# Substitutions in a minibinder against bacterial D-aminoacyl-tRNA deacylase

The target was bacterial D-aminoacyl-tRNA deacylase.

Target sequence: MRAVVQRVSRAEVRVEGERVARIGRGLLVLIGVSREDGEGDAVWLAEKLAGLRIFPDEAGKMGRSVLDVGGAVLTVSQFTLLGDCRKGRRPDFTGAAPAETALPLYERVNAHLREKGVRVETGVFGAHMDVELVNDGPVTLWLDSRV

Starting binder sequence: SEVFIEFTYRDGRFRIEVSTDDEEALRILREALAEARARGASPYEMIAEVQELAQREFGKIVRIRFPFDNGDPDR

Folding the sequences together gives this model.
């Protein structure tokens, strides 16, 4: 399971001009589900997202997680992350899970984050979405559960 | 003004387009996109570089459009 994580001062999702999700300080996370992913991959990703120390502490060092700062996570499902050809490691999109398989695992990530006490906002799975964000940093990370 | 990034995917091919009313910013952002593509950056790396440049150098709000496959296969 792959994710692109951006530390944001704010982010929102609009569908057909209507805002369906909004966060302030926190993480914007694009999530791509692999055909070979299972519940363990979703749990791994949720644990990683909740625990990433990429928020500044009182000394200005990256020592705090989204939980530590009381931030929110906005997740957006995006299967094209599985088509990433970075350095020739991923050949094509045949590895991306179909929507019927991807949706439960995507929801499992959201559920696990909530179980850890993270406020989670979501886009609309399968919709055409307009994502607006202000990257706070910039801080952008790539995560892969199957490395 | 805002910067818009449209990411389209069809038949295993990506297209990334940048638009804004700020013509100088547009020229610089399109050049950055082309340079990232020439280096072999992934589509998401290209989007991140353009987004970060737009925010850092021009103070722009960036809106990204991700067409998800929901009945529009030719987007």
């Amino acid at each position: 399971m792959r994710a692109v994580v951006q530390r944001v001062s704010r982010a929102e999702v609009r569908v057909e001009g209507e805002r369906v999700a909004r966060i302030g300080r926190g993480l914007l996370v694009l999530i791509g589900v692999s055909r070979e992913d299972g519940e363990g991959d979703a749990v791994w990703l949720a644990e990683k997202l909740a625990g990433l120390r990429i928020f500044p502490d009182e000394a200005g060092k990256m020592g705090r997680s989204v939980l530590d700062v009381g931030g929110a996570v906005l997740t957006v499902s995006q299967f094209t992350l599985l088509g990433d050809c970075r350095k020739g490691r991923r050949p094509d999109f045949t590895g991306a899970a179909p929507a019927e398989t991807a949706l439960p695992l995507y929801e499992r990530v959201n559920a696990h984050l909530r179980e850890k006490g993270v406020r989670v906002e979501t886009g609309v799975f399968g919709a055409h979405m307009d994502v607006e964000l202000v990257n706070d940093g910039p801080v952008t990370l790539w995560l892969d559960s199957r490395v | 003004s805002e910067v818009f990034i449209e990411f389209t995917y069809r038949d295993g091919r990506f297209r990334i387009e940048v638009s804004t009313d700020d013509e100088e910013a547009l020229r610089i952002l399109r050049e950055a996109l082309a340079e990232a593509r020439a280096r072999g950056a992934s589509p998401y790396e290209m989007i991140a570089e353009v987004q970060e440049l737009a925010q850092r150098e021009f103070g722009k709000i960036v809106r990204i459009r991700f067409p998800f496959d929901n009945g529009d296969p030719d987007r």

All structures and binding outcomes described here were predicted computationally rather than measured.

## I64T + D72A

The starting design served as the first template. Its Ile64, on strand 3, formed a backbone hydrogen bond with target Val131, while its loop residue Asp72 had no consistent partner. The predicted binding outlook for I64T + D72A was neutral, and the template was retained. Thr64 kept the backbone bond, and Ala72 reached target Pro98 and Ala99 without evident net benefit.

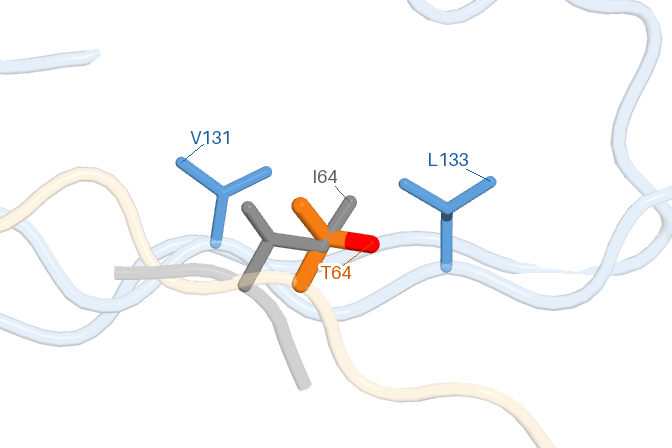
I64T beside target Val131 and Leu133, with the old side chain in gray, the new one in orange and target residues in blue. The close-ups each come from a single predicted structure, whose polar contacts are dashed; the text counts only contacts that most of the models share.

## Y9F + D69L

Binder Tyr9, on strand 1, rested against target Phe93, and binder Asp69, in a loop, grazed target Phe79 and Gly126. The mutant's predicted grip was looser than before, and it was discarded. It could not be placed reliably on the target, so no contacts were available to implicate either substitution.

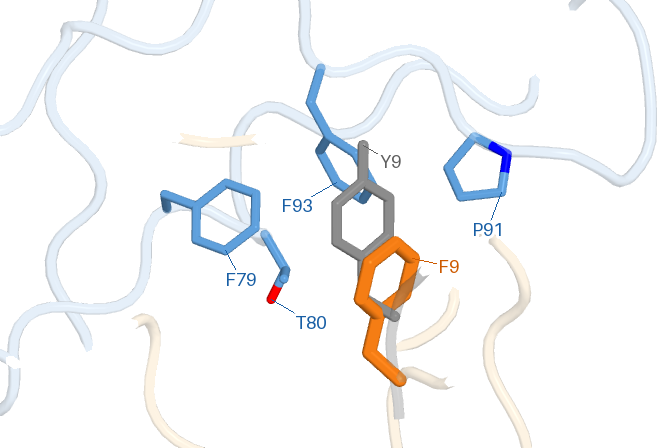
Y9F with target Phe79, Thr80, Pro91 and Phe93.

## V62L

Val62, on binder strand 3, paired through its backbone with target Leu133. The computed verdict on V62L was a severely impaired binder, and valine stayed. No dependable binding mode emerged. Leucine is larger and favors strands less than valine, which may have unsettled the pairing.

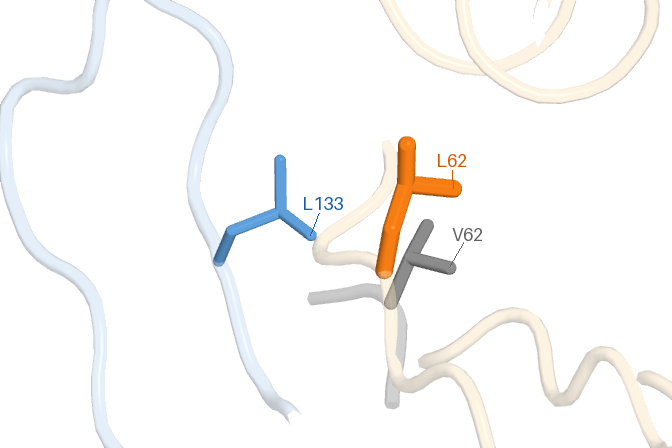
V62L beside target Leu133.

## Q55T + D72Y

Gln55, on binder helix 2, touched target Val134 and Asn135 and hydrogen-bonded to the latter's backbone; binder Asp72 had no lasting contact. On this prediction, Q55T + D72Y would leave binding about the same, so the template stood. Thr55 lost hold of the target, whereas Tyr72 lay against target Phe79 and Ala96. The loss and gain may have offset each other.

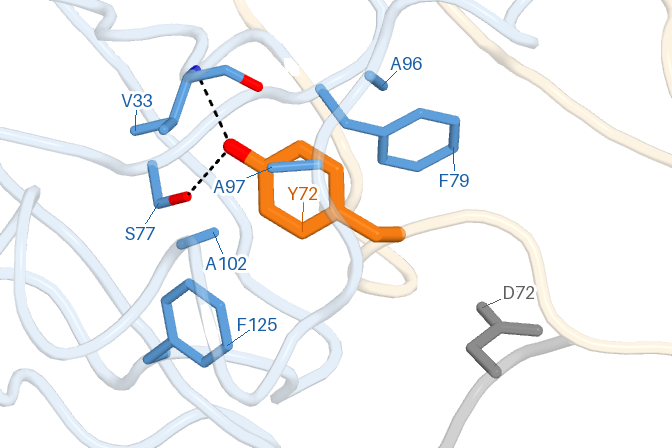
D72Y near target Phe79 and Ala96, with the old binder overlaid on the new pose.

## P67R + D72A

Pro67, on binder strand 3, only brushed target His128, and binder Asp72 was still unengaged. With P67R + D72A, predicted binding moved sharply upward, and the mutant became the template.

Arg67 formed a salt bridge with target Asp130, while Ala72 found no regular partner. The binder also shifted, bringing its Tyr44 against target Trp142 and its Gln55 from target Asn135 to Pro138. Binder Ile64 now paired with target Leu133 instead of Val131, indicating a two-residue slide of the strand. Replacing proline restores a backbone NH and here added a complementary charge, plausibly favoring this alignment, although neither substitution was tested alone.

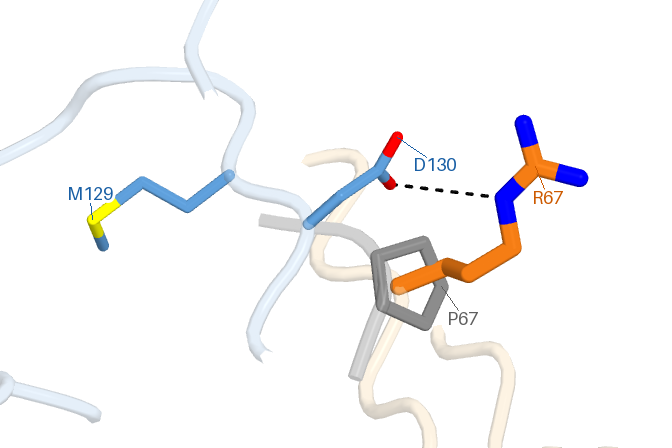
P67R with target Met129 and Asp130, with the old binder overlaid on the new pose.

## Y9F

In the new template, Tyr9 contacted target Phe79, Thr80 and Phe93. Y9F was predicted to match the template as a binder and was not adopted. Phe9 met the same residues, suggesting that the aromatic ring did the work and the hydroxyl was dispensable.

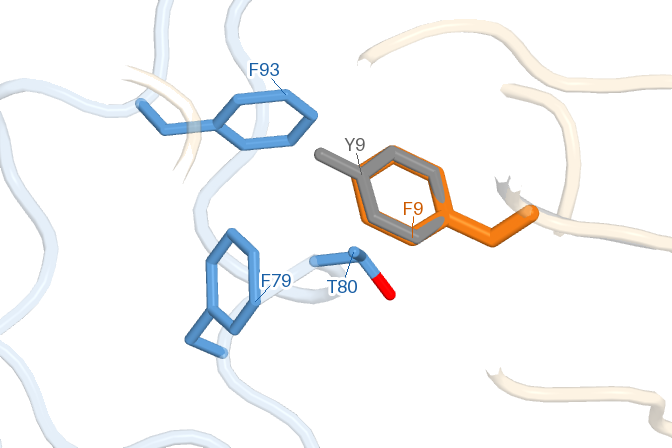
Y9F against target Phe79, Thr80 and Phe93.

## S42I + R67E

Binder Ser42, in a loop, skimmed target Cys85 and Trp142, while binder Arg67 bridged to target Asp130. The predicted outlook for S42I + R67E was strongly negative, and both were dropped. Ile42 gained contact with Trp142, but Glu67 placed a negative charge beside Asp130. Turning attraction into repulsion was the likeliest cause, though a cost from Ile42 could not be excluded.

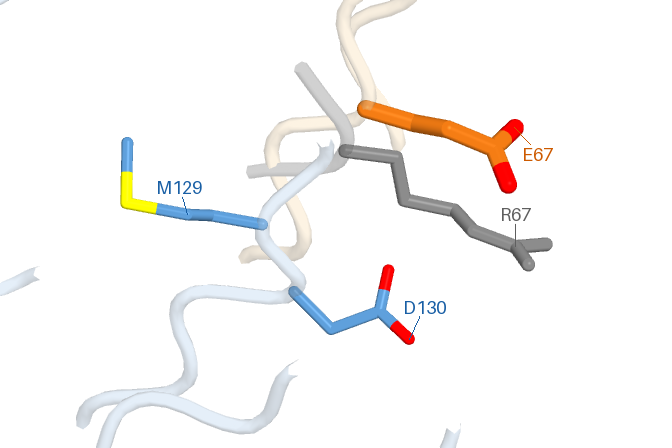
R67E beside target Met129 and Asp130.

## I64T

Binder Ile64 now lay against target Leu133 and shared a backbone hydrogen bond with it. The modelled grip of I64T was tighter than before, making it the template.

Thr64 preserved both interactions and added a hydrogen bond to target Asn135; elsewhere, binder Asp74 gained a backbone bond with target Ala99. Threonine retains isoleucine's strand-favoring branched shape while offering a hydroxyl. The same substitution had been neutral alongside D72A in the original alignment, so its value probably depended on its new neighbors.

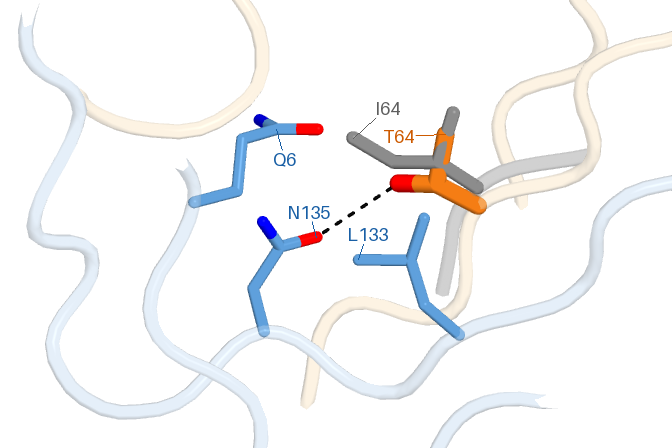
I64T among target Gln6, Leu133 and Asn135.

## D69L + D74P

In the binder's terminal loop, Asp69 touched and hydrogen-bonded to target His128, and Asp74 made a backbone bond with target Ala99. The computed verdict on D69L + D74P was an improved binder, and both substitutions were carried forward.

Leu69 bonded to His128 through its backbone, and Pro74 met target Phe79. Neighboring binder Pro73 settled against target Phe79, Pro98 and Ala99, although binder Thr64 lost its bond to target Asn135. Consecutive prolines may have stiffened the loop against this nonpolar patch, but the two substitutions' contributions were not separated.

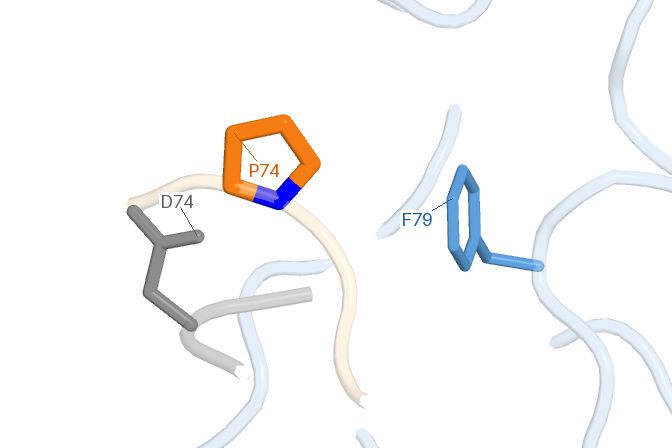
D74P against target Phe79, with the old binder overlaid on the new pose.

## Y44F

Tyr44, on binder helix 2, sat among target Leu30, Thr80, Leu81 and Trp142 and hydrogen-bonded to Thr80. On this prediction, Y44F would make little difference to binding, and tyrosine was kept. Phe44 lost the Thr80 interactions but retained the hydrophobic ones, while binder Ala72 gained a backbone bond with target Gly126. The ring again seemed more important than its hydroxyl.

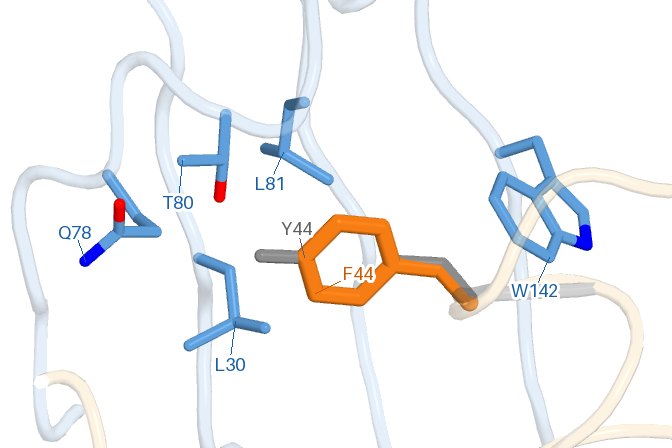
Y44F with target Leu30, Thr80, Leu81 and Trp142.

## Y9V + Q51Y

Binder Tyr9 covered target Phe79, Thr80 and Phe93, and binder Gln51, on helix 2, hydrogen-bonded to target Gln6 and Asn135. Predicted binding turned steeply downward with Y9V + Q51Y, leaving the template unchanged. The mutant's position on the target was uncertain. Valine may have been too short to replace the ring, tyrosine too bulky for the polar site, or both.

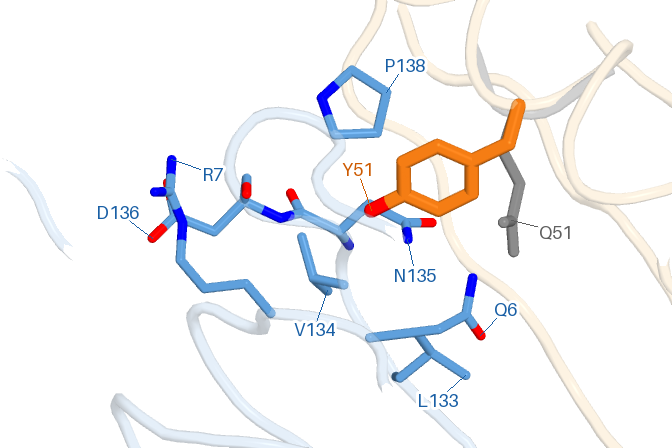
Q51Y near target Gln6 and Asn135, with the mutant overlaid on the earlier pose.

## F68L

Phe68, on binder strand 3, contacted target Leu30, Gln78 and Val131 and paired with the backbone of target Met129. The template was predicted to remain the better binder and was retained. Leu68 kept the backbone bond and the Gln78 contact but no longer reached Leu30 or Val131, suggesting that it underfilled this hydrophobic site.

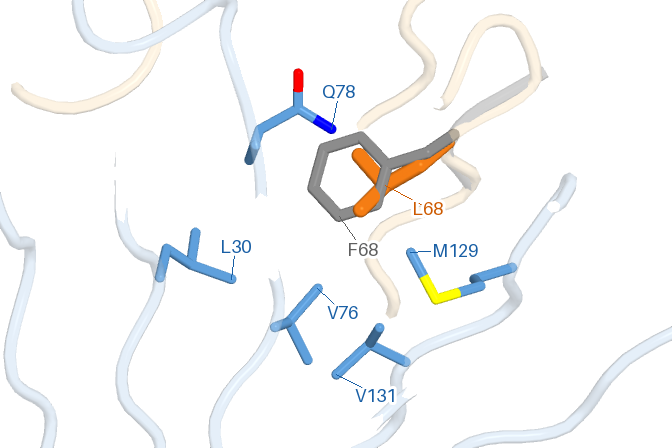
F68L with target Leu30, Gln78, Met129 and Val131.

## F66V

On the same strand, binder Phe66 lay against target Leu30, Val131 and Leu133, with a backbone bond to Val131. The predicted outlook for F66V was strongly negative, and it was rejected. No reliable complex was obtained. Although valine suits strands, it probably left a cavity where the ring had met the target's hydrophobic side chains.

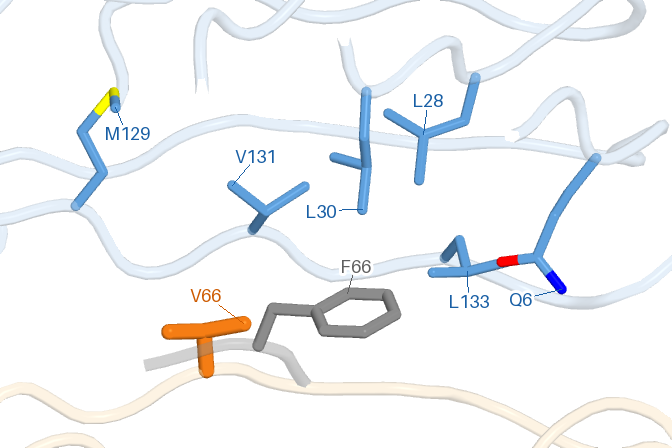
F66V near target Leu30, Val131 and Leu133, with the mutant overlaid on the earlier pose.

## T64F + A72T

Binder Thr64 touched and paired with target Leu133, while binder Ala72 made only glancing contact with target Phe79, Ala99, Phe125 and Gly126. The mutant's expected grip was far looser, and neither substitution was kept. Phe64 maintained the Leu133 interactions and Thr72 met Gly126, while binder Glu52 lost target Pro138. These modest changes did not explain so large a decline.

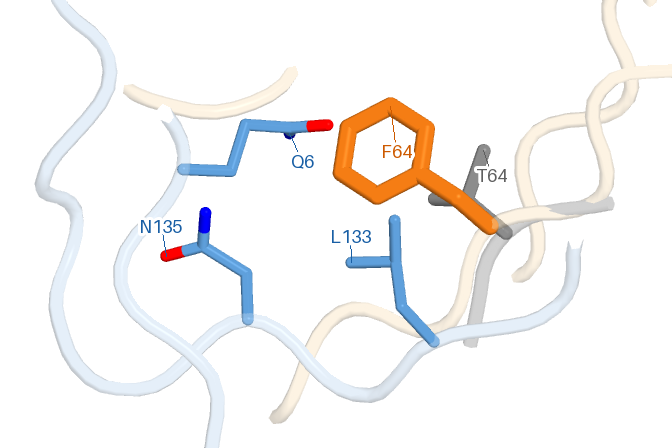
T64F among target Gln6, Leu133 and Asn135.

## E45R + I47V

On binder helix 2, Glu45 leaned against target Trp142, and Ile47 had no persistent target contact. The computed verdict on E45R + I47V was an improved binder, which became the template.

Arg45 still touched Trp142, and Val47 remained off the interface. Binder Ala48 gained contact with Trp142, while binder Phe66 lost its packing against target Val131. The helix may have seated better, but the contacts offered no clear explanation, and neither substitution could be credited alone.

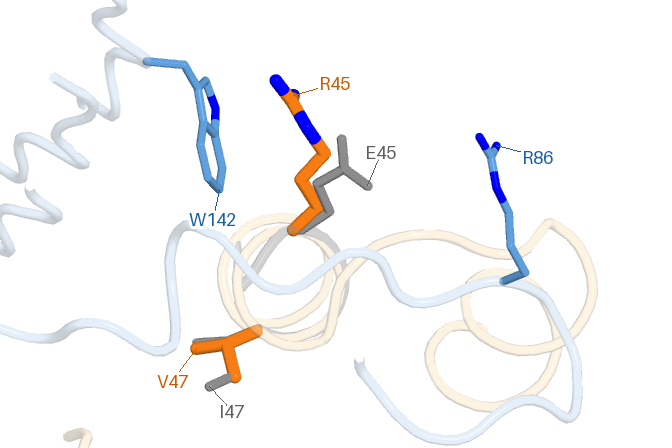
E45R + I47V with target Arg86 and Trp142.

## T64K

Binder Thr64 still lay against target Leu133, backbone bonded to backbone. On this prediction, T64K would make binding much weaker, so threonine stayed. The mutant had no well-defined placement. Together with the phenylalanine-containing mutant, this suggested that the position preferred a compact, branched side chain to a long or bulky one.

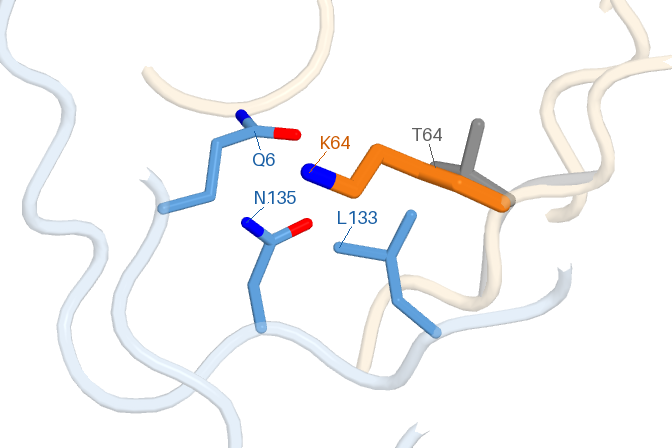
T64K near target Gln6, Leu133 and Asn135, with the mutant overlaid on the earlier pose.

## R63P + R65E

On binder strand 3, Arg63 sat near the like charge of target Arg10, and Arg65 formed a salt bridge with target Glu132. Predicted binding fell steeply with R63P + R65E, and the pair was discarded. No trustworthy arrangement was found. Proline could have distorted the pairing strand and Glu65 could have repelled Glu132, outweighing any relief near Arg10.

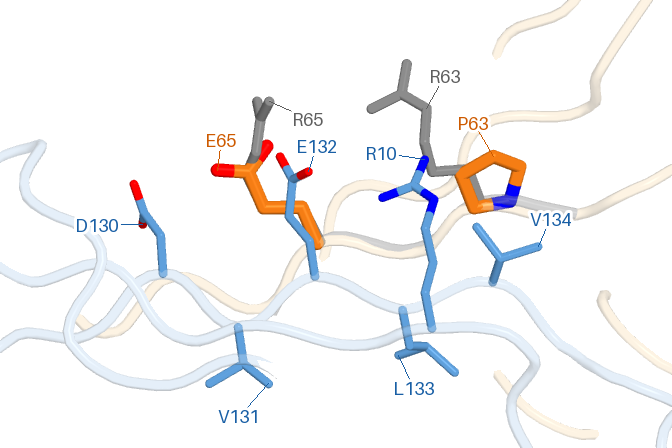
R63P + R65E near target Arg10 and Glu132, with the mutant overlaid on the earlier pose.

## V62K + A72L

Binder Val62 made a backbone bond with target Asn135, and binder Ala72 lightly touched target Phe79 and Gly126. The template was predicted to be by far the better binder and was kept. Neither Lys62 nor Leu72 held a consistent contact, and binder helix 2 lost interactions with target Trp142, Asn135 and Pro138. The disruption appeared widespread and could not be assigned to either substitution.

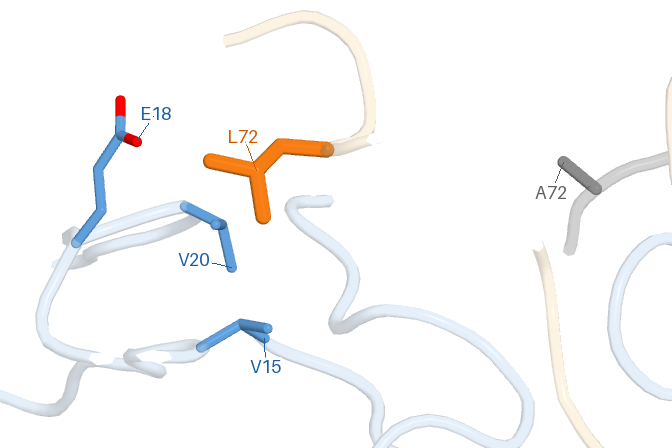
A72L with target Val15, Glu18 and Val20, with the old binder overlaid on the new pose.

## The final design and the target's preferences

The best design combined E45R + I47V + I64T + P67R + D69L + D72A + D74P and was predicted, with a confidently modelled interface, to bind far better than the starting design.

Final binder sequence: SEVFIEFTYRDGRFRIEVSTDDEEALRILREALAEARARGASPYRMVAEVQELAQREFGKIVRTRFRFLNGAPPR

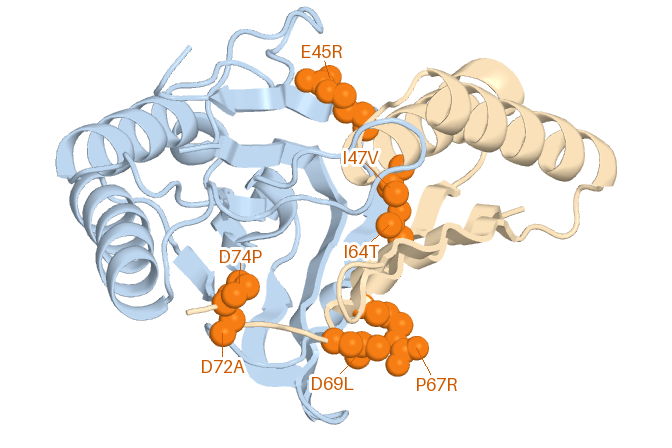
The final complex, with the target in pale blue, the binder in pale orange and side chains that differ from the start as orange spheres.

The predictions favored a binder strand whose residues 62, 64, 66 and 68 paired with the backbones of target Asn135, Leu133, Val131 and Met129, respectively. Compact, branched side chains suited the first two positions, valine at 62 and threonine at 64, while phenylalanines at 66 and 68 reached the hydrophobic surface around target Leu30. On the strand's other face, Arg65 and Arg67 complemented target Glu132 and Asp130.

Around this strand, the predictions favored aromatic rings at binder positions 9 and 44, where tyrosine and phenylalanine served about equally. The best design also placed Phe14, which was never varied, against target Phe93; polar Gln51 beside target Gln6 and Asn135; Arg45 and Ala48 against target Trp142; and Pro73 and Pro74 over target Phe79.

The predictions disfavored smaller side chains at binder positions 66 and 68, and longer or bulkier ones at 62 and 64. On the less certain evidence of double mutants, they also argued against acidic residues at 65 or 67, proline within the pairing strand, and losing the ring at 9 while enlarging residue 51.